User: How can a nanobody grip a patch of greasy methionine, leucine and phenylalanine side chains interspersed with polar backbone groups? My target is a DUF4286 family protein from Alphaproteobacteria.

Target: MAEYKLLVLSNPVDGQDEEFNHWYDTVHLPDVLAVDGVVGAERFRLLSGDRWRYLAIYSLECDDPASVEAELMARAGTERMQMSAAFNLSDFFMGSAQSLAPYRPA

Starting nanobody: EVQLVESGGGLVQPGGSLRLSCAASGGTISTFILGWFRQAPGKEREFVAAILSKGGITAYADSVKGRFTISADNSKNTAYLQMNSLKPEDTAVYYCAKFWSSSWEDWGQGTLVTVSS

Folding the sequences together gives this model.
């Protein structure tokens, strides 16, 4: 198994930030963490740019991050991963990345 | 790869209605987000509506809210765009597409809607 990050950049529907964040933190993160290969999550509010307001970064330990993405999409909208009407489907990004080399001071 | 085929376009008077269909094959529409887009002559393709059919979650561009309704019939593997109260500015080629990974892909060939005053 290798280590990857899965990045999701997204927006709430206008005026629905509270519902979006509540659903994300209390319903969505647990459901994403239940997918095999997802081992951690952290959410961020973006401080610059105007296209997306929120970022979720998931840590993956898996053989194939595309399989994790496929499972997420297969579950979305089902009882295993209930989606919120506050999630704006019109513009979001989901993609995975592999570390090129962690850099840390000695 | 999913094949998406749009139909139902035509000529309609302002204030009229049309229903577009997007029939899918090679994949199941309940497993991805399906979107409708449109492109008027000389303009960039723009988002119209999207549906995640499993949860009944939809999104609409501001310009069509209250007039257009996206829906899906999973038993027919087909999505629909009901367009009411049509205006001349709705004239465009309408495309359906699948959201996958981080982009809209598997675009259909489009169906022309002309709203003539």
């Amino acid at each position: 198994m290798a280590e990857y990050k899965l990045l999701v950049l997204s927006n709430p529907v206008d005026g629905q930030d509270e519902e979006f964040n509540h659903w994300y933190d209390t319903v969505h993160l647990p459901d994403v963490l239940a997918v095999d290969g997802v081992v951690g999550a952290e959410r961020f509010r973006l401080l610059s740019g105007d296209r997306w307001r929120y970022l979720a970064i998931y840590s993956l330990e898996c053989d194939d991050p595309a399989s994790v993405e496929a499972e997420l999409m297969a579950r979305a909208g089902t009882e295993r991963m209930q989606m919120s009407a506050a999630f704006n489907l019109s513009d979001f990004f989901m993609g995975s990345a592999q570390s090129l080399a962690p850099y840390r001071p000695a | 790869e999913v094949q998406l085929v749009e139909s139902g376009g035509g000529l309609v008077q302002p204030g009229g209605s049309l229903r577009l269909s997007c029939a899918a094959s090679g994949g199941t529409i309940s497993t991805f987000i399906l979107g409708w887009f449109r492109q008027a002559p000389g303009k960039e393709r723009e988002f119209v509506a999207a549906i995640l059919s499993k949860g009944g979650i939809t999104a609409y561009a501001d310009s069509v809210k209250g007039r257009f309704t996206i829906s899906a019939d999973n038993s027919k593997n087909t999505a629909y765009l009901q367009m009411n109260s049509l205006k001349p500015e709705d004239t465009a080629v309408y495309y359906c597409a699948k959201f996958w990974s981080s982009s809209w892909e598997d675009w259909g060939q489009g169906t022309l809607v002309t709203v003539s005053s």

Advisor: The starting binder covers that patch with all three CDR loops: Ile33 meets target Met73 and Phe92, CDR2 lies along the target loop around Met83, and CDR3 reaches a helix and a strand. Numbering is sequential along each chain, without an antibody scheme. All structures and outcomes here come from computation, not from an assay.

User: Does swapping binder glycine 55 to histidine hurt binding?

Advisor: Yes, predicted binding suffers badly. Gly55 in CDR2 makes a backbone hydrogen bond with target Gly77. A bulky ring may not fit there, but this candidate has no reliable pose to check. The start remains the current lead.

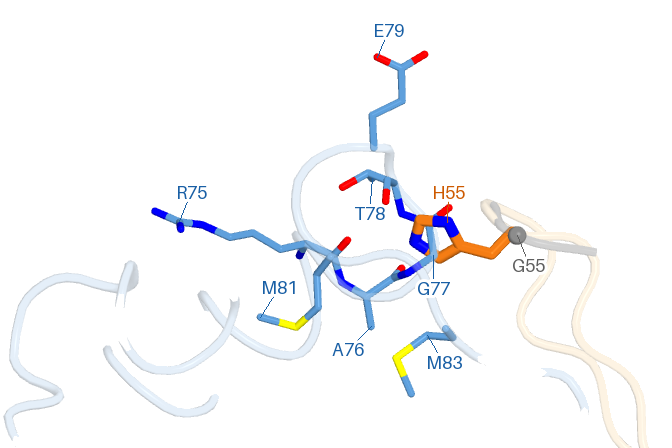
Glycine 55 to histidine is overlaid on the earlier pose, with the old residue gray, the new orange, and target residues including Gly77 blue. These views use one predicted model apiece and draw its polar contacts as dashes; some don't hold up in repeat predictions, and the text doesn't count them.

User: Judge isoleucine 33 to leucine with lysine 54 to asparagine: does binding drop?

Advisor: Yes, it is predicted to drop sharply, so neither stays. In the lead, Ile33 makes its hydrophobic contacts while Lys54 hydrogen-bonds to the target's Ala74 backbone. The candidate cannot be placed confidently, and either swap could be responsible.

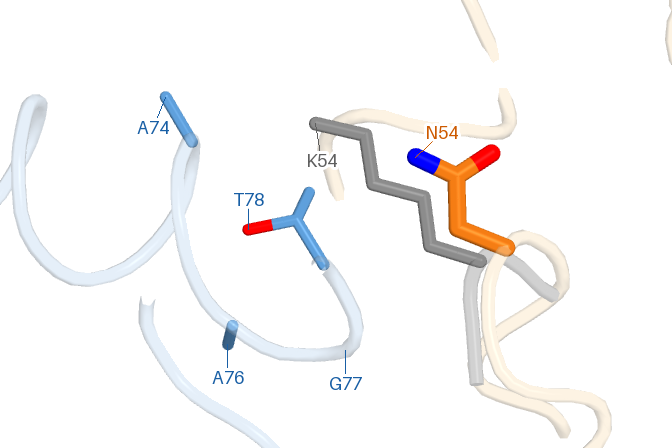
Lysine 54 to asparagine is overlaid on the earlier pose near target Ala74, Gly77 and Thr78.

User: How does isoleucine 57 to leucine with phenylalanine 99 to lysine alter the interaction?

Advisor: The predicted interaction is enhanced, making this the current lead. Lys99 in CDR3 keeps the contact with target Phe92 and adds a hydrogen bond to its backbone. Leu57 in CDR2 holds target Ala85 and Leu89 but loses Met83. Lysine's greasy stem and polar tip may explain the gain, though neither swap is isolated.

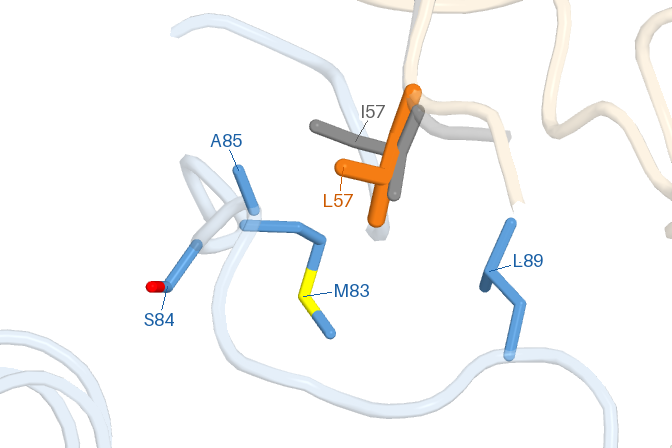
Isoleucine 57 to leucine appears beside target Met83, Ala85 and Leu89.

User: Do leucine 57 to methionine, lysine 99 to tryptophan and serine 102 to threonine hurt?

Advisor: Yes, modelled binding is far weaker, and the lead stands. Met57 trades target Ala85 for Met83. Trp99 and Thr102 still touch target Phe92 and Phe93, respectively, but their predecessors' hydrogen bonds to the Phe92 and Met94 backbone vanish. Packing alone may not replace those bonds.

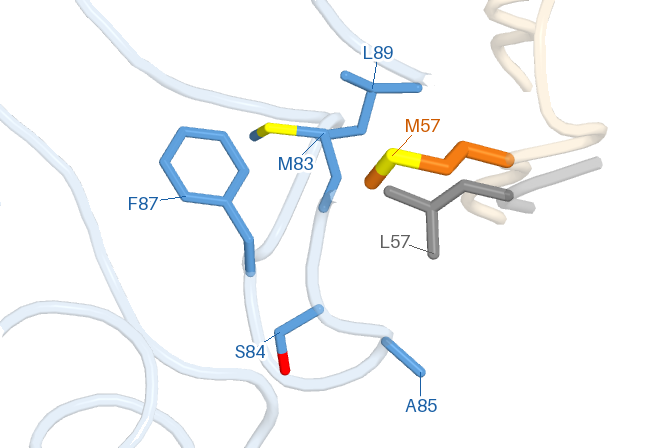
Leucine 57 to methionine is shown with target Met83, Ala85 and Leu89.

User: Does binding drop with leucine 57 to isoleucine and serine 102 to asparagine?

Advisor: Yes, computed binding drops, so both are set aside. Ile57 adds target Met83 and Ser84, and Asn102 preserves the bond to target Met94. Binder Ser101 loses its Met94 contact, but the contacts offer no clear explanation.

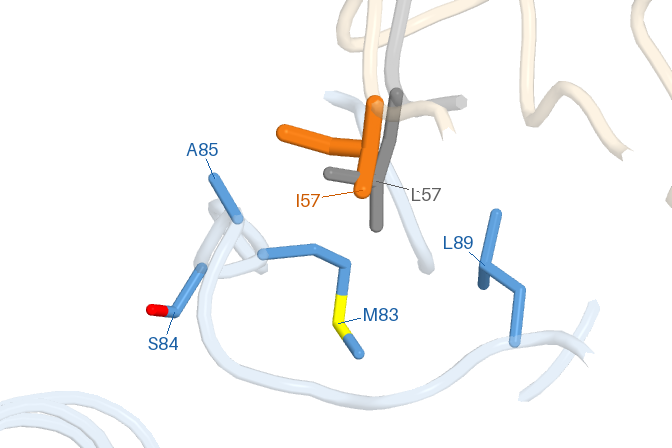
Leucine 57 to isoleucine faces target Met83, Ser84, Ala85 and Leu89.

User: State the effect of threonine 31 to leucine, phenylalanine 32 to glycine and serine 101 to threonine.

Advisor: The modelled interaction is enhanced, and all three enter the current lead. In CDR1, neither old residue touches the target steadily; now Leu31 meets target Ala74 and Gly32 grazes Met73. Where Ser101 only rests against target Met94, Thr101 adds hydrogen bonding, including backbone to backbone. That pairing plausibly helps, even as binder Gly55 loses its bond to target Gly77, but the credit cannot be divided.

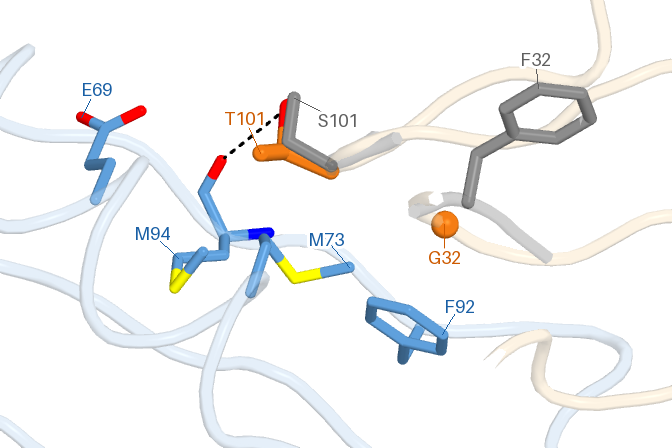
Serine 101 to threonine and phenylalanine 32 to glycine appear with target Met73 and Met94.

User: Does leucine 52 to phenylalanine with leucine 57 to aspartate hurt?

Advisor: Yes, it greatly weakens predicted binding, and the lead is unchanged. Phe52 reaches beyond target Met83 to Ala76, Gly77 and Leu89. Asp57 bonds to the target's Met83 backbone but abandons Ser84, Ala85 and Leu89. Placing a charge by this greasy patch probably costs more than the bond repays, and the ring may also fit poorly.

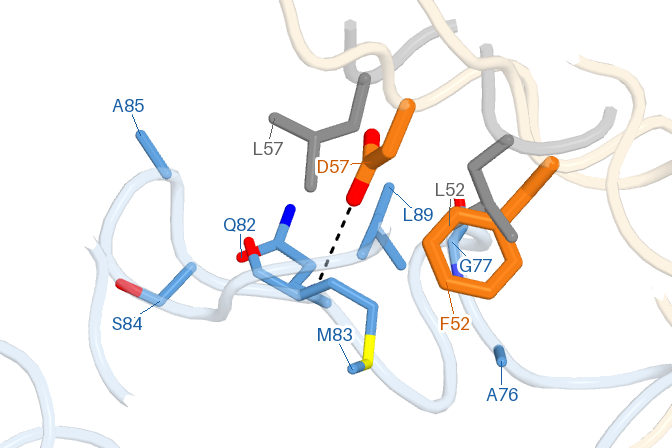
Leucine 57 to aspartate and leucine 52 to phenylalanine are drawn with target Gly77, Met83 and Leu89.

User: Judge threonine 101 to isoleucine with serine 102 to valine: does binding drop?

Advisor: Yes, it drops in the prediction, so neither is kept. Val102 touches target Phe93 as serine does. Ile101 lies against target Glu69, Met73 and Met94 but forfeits the hydrogen bonds to Met94, suggesting that this strand needs polar partners.

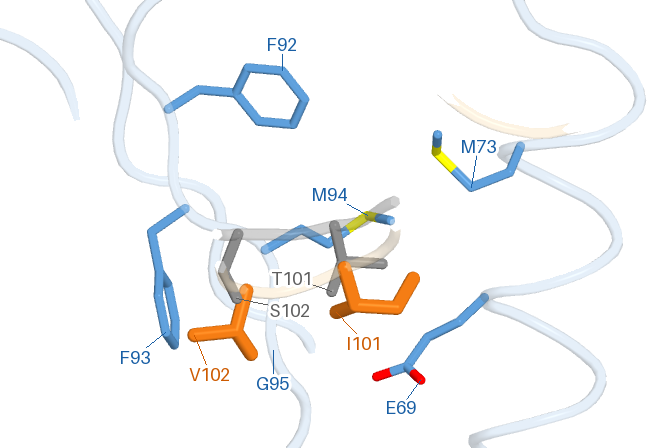
Threonine 101 to isoleucine and serine 102 to valine appear near target Phe93 and Met94.

User: How do leucine 57 to glutamate, lysine 99 to glycine and serine 102 to asparagine alter the interaction?

Advisor: The computed interaction is greatly diminished, and the lead holds. Glu57 loses target Ser84, Ala85 and Leu89, Gly99 gives up Phe92 entirely, and Asn102 keeps Phe93. Both the added charge and the missing lysine are plausible causes.

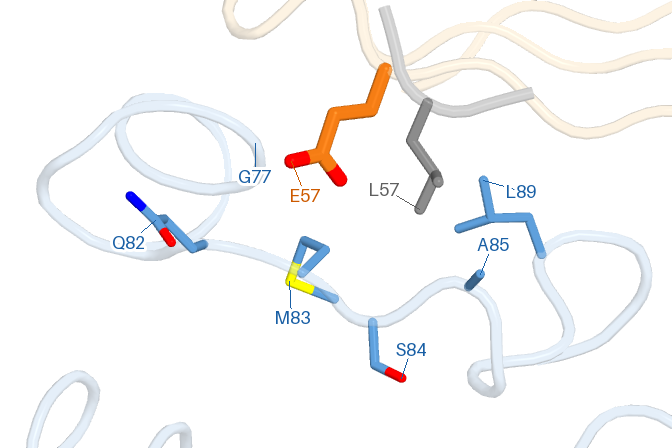
Leucine 57 to glutamate is shown with target Gly77, Met83 and Leu89.

User: Do glycine 32 to threonine, isoleucine 33 to alanine and lysine 99 to asparagine hurt?

Advisor: Yes, expected binding falls steeply, and none carries forward. Thr32 sits more firmly on target Met73, but Ala33 no longer reaches Phe92, and Asn99 touches it without the hydrogen bond. The shorter side chains likely loosen the hold around that residue.

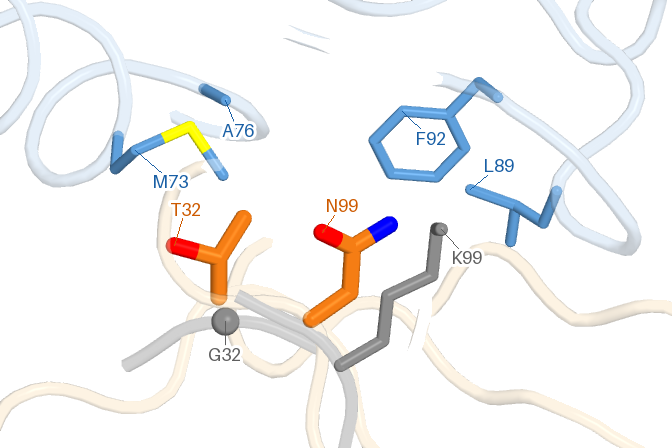
Lysine 99 to asparagine and glycine 32 to threonine appear with target Met73 and Phe92.

User: Does binding drop with leucine 31 to tyrosine and serine 102 to aspartate?

Advisor: Yes, predicted binding drops, leaving the lead in place. Tyr31 retains target Ala74 and Asp102 retains Phe93, so the contacts do not explain it. A carboxylate beside an aromatic ring may be unfavorable.

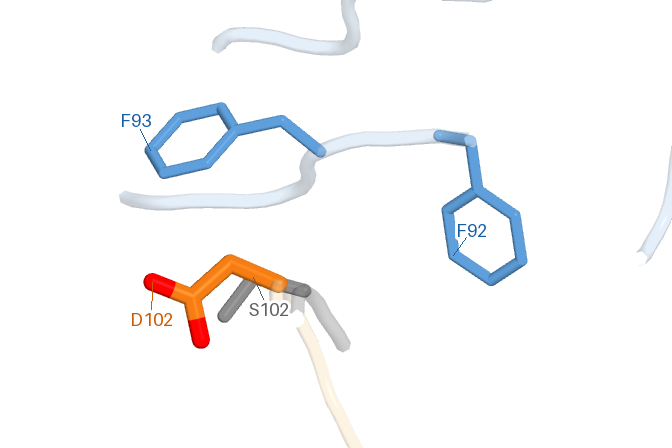
Serine 102 to aspartate sits by target Phe92 and Phe93.

User: State how serine 102 to glycine alters the interaction.

Advisor: The predicted interaction is enhanced, and this candidate becomes the current lead. Gly102 exchanges serine's contact with target Phe93 for a backbone-to-backbone hydrogen bond with Met94. Binder Trp100 also gains target Leu72 and a bond to the Glu69 backbone, though some contacts fade elsewhere. This lone swap earns the credit, perhaps because glycine lets CDR3 settle against the strand.

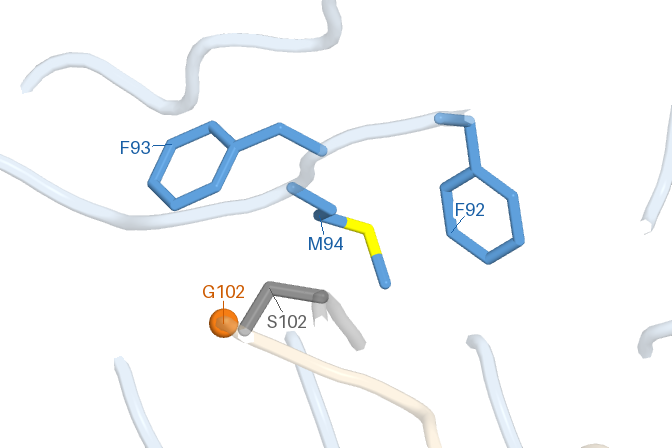
Serine 102 to glycine is drawn beside target Phe92, Phe93 and Met94.

User: Does glycine 32 to arginine with leucine 57 to valine hurt?

Advisor: Yes, modelled binding is much poorer, so both are discarded. Arg32, like glycine, only brushes target Met73. Val57 gains target Met83 but loses Ser84 and Ala85. Valine may be too short to span the loop, while arginine brings bulk and charge without a new partner.

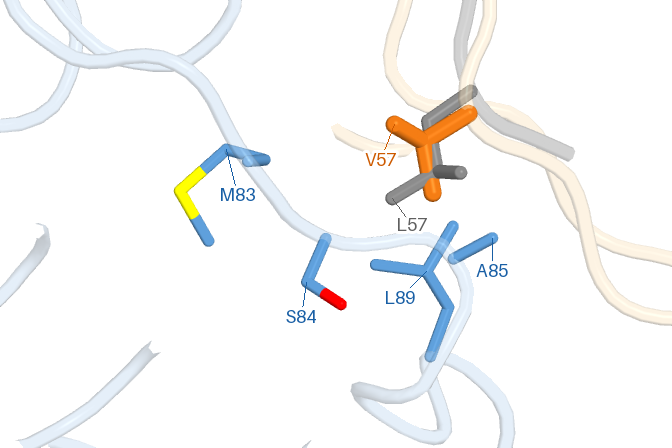
Leucine 57 to valine faces target Met83, Ser84, Ala85 and Leu89.

User: Judge alanine 50 to isoleucine with leucine 52 to phenylalanine: does binding drop?

Advisor: Yes, computed binding plunges, and the lead stays. Ile50 presses on target Leu89, which alanine only skims, and Phe52 leaves Met83 for Met73, Leu89 and Phe92. The binder shifts, and its Lys54 loses the bond to target Ala74. Extra bulk seems to displace CDR2.

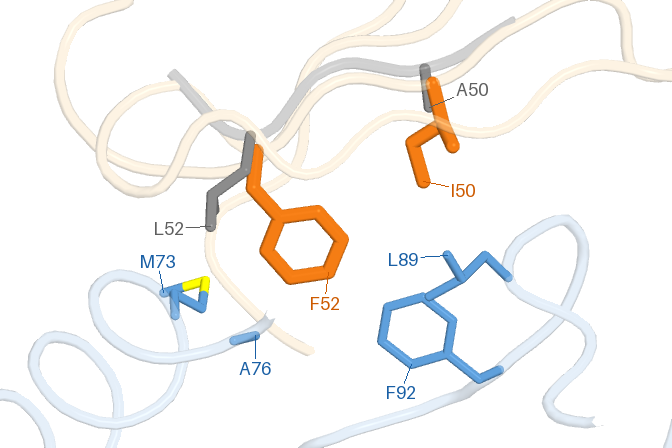
Leucine 52 to phenylalanine and alanine 50 to isoleucine appear near target Met73, Leu89 and Phe92, with the old binder overlaid on the new pose.

User: How does leucine 31 to tyrosine with tryptophan 100 to leucine alter the interaction?

Advisor: The predicted interaction is severely diminished, so neither is adopted. Tyr31 improves on leucine's faint contact, reaching target Met73 and Ala74. However, Trp100 spans target Leu72, Met73, Ala76 and Met94 and bonds to Glu69, whereas Leu100 scarcely reaches Met73 and Met94. Losing the broad indole is the likelier cause.

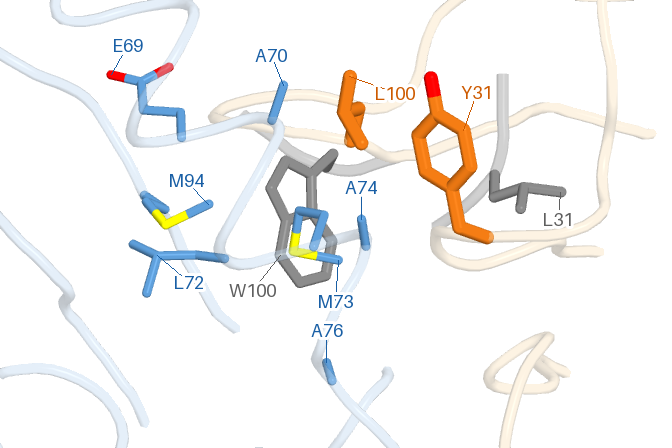
Tryptophan 100 to leucine and leucine 31 to tyrosine are shown with target Glu69, Met73, Ala74 and Met94.

User: Does glycine 55 to alanine with leucine 57 to isoleucine hurt?

Advisor: No, it helps predicted binding, and both join the current lead. Ala55 stays lightly against target Gly77 and now grazes Met83. Ile57 adds target Met83 while keeping Ser84, Ala85 and Leu89, and binder Ala59 regains Leu89. Fuller coverage may help, but Ile57 also appears in a losing candidate, so its value may depend on context.

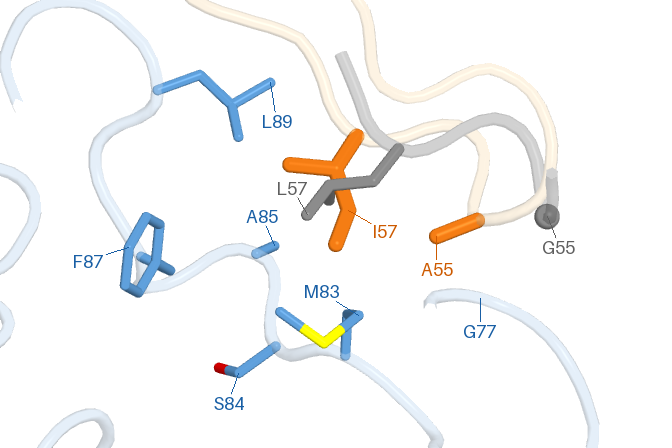
Leucine 57 to isoleucine and glycine 55 to alanine appear with target Gly77, Met83 and Leu89.

User: Which design is best overall?

Advisor: That candidate, which is predicted to bind far better than the start, with a confidently modelled interface. It carries Leu31, Gly32, Ala55, Lys99, Thr101 and Gly102, with the original Ile57 restored.

Final nanobody: EVQLVESGGGLVQPGGSLRLSCAASGGTISLGILGWFRQAPGKEREFVAAILSKAGITAYADSVKGRFTISADNSKNTAYLQMNSLKPEDTAVYYCAKKWTGSWEDWGQGTLVTVSS

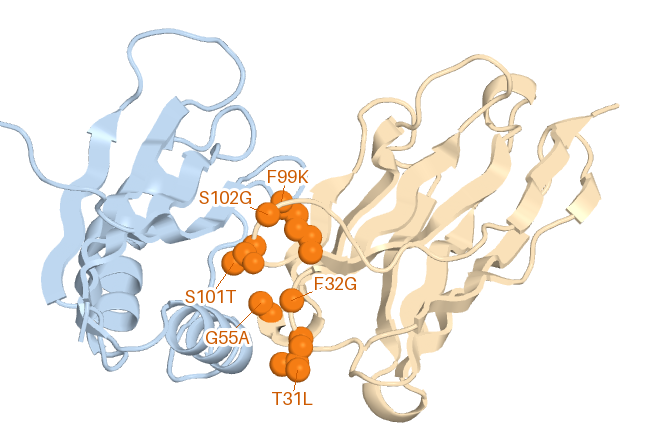
The final complex shows the target in pale blue and the binder in pale orange, with side chains that differ from the start as orange spheres.

User: What does this target want from a binder?

Advisor: The predictions favor well-fitted hydrophobic packing combined with hydrogen bonds to the target's backbone. In CDR3, that means long, donor-tipped Lys99 at target Phe92, broad Trp100 against the helix, and compact Thr101 and flexible Gly102 beside target Met94. Elsewhere they favor aliphatic side chains: binder Ile33 on target Phe92, and Leu52 with isoleucine or leucine at 57 over target Met83 and Leu89. Binder Lys54 supplies another bond, to the target's Ala74 backbone.

They disfavor acids at binder position 57, bulk at 50, 52 or 55, larger residues at 102, and shortening 33, 99 or 100. Most of these preferences are inferred from combined swaps; only histidine at 55 and glycine at 102 are tested alone.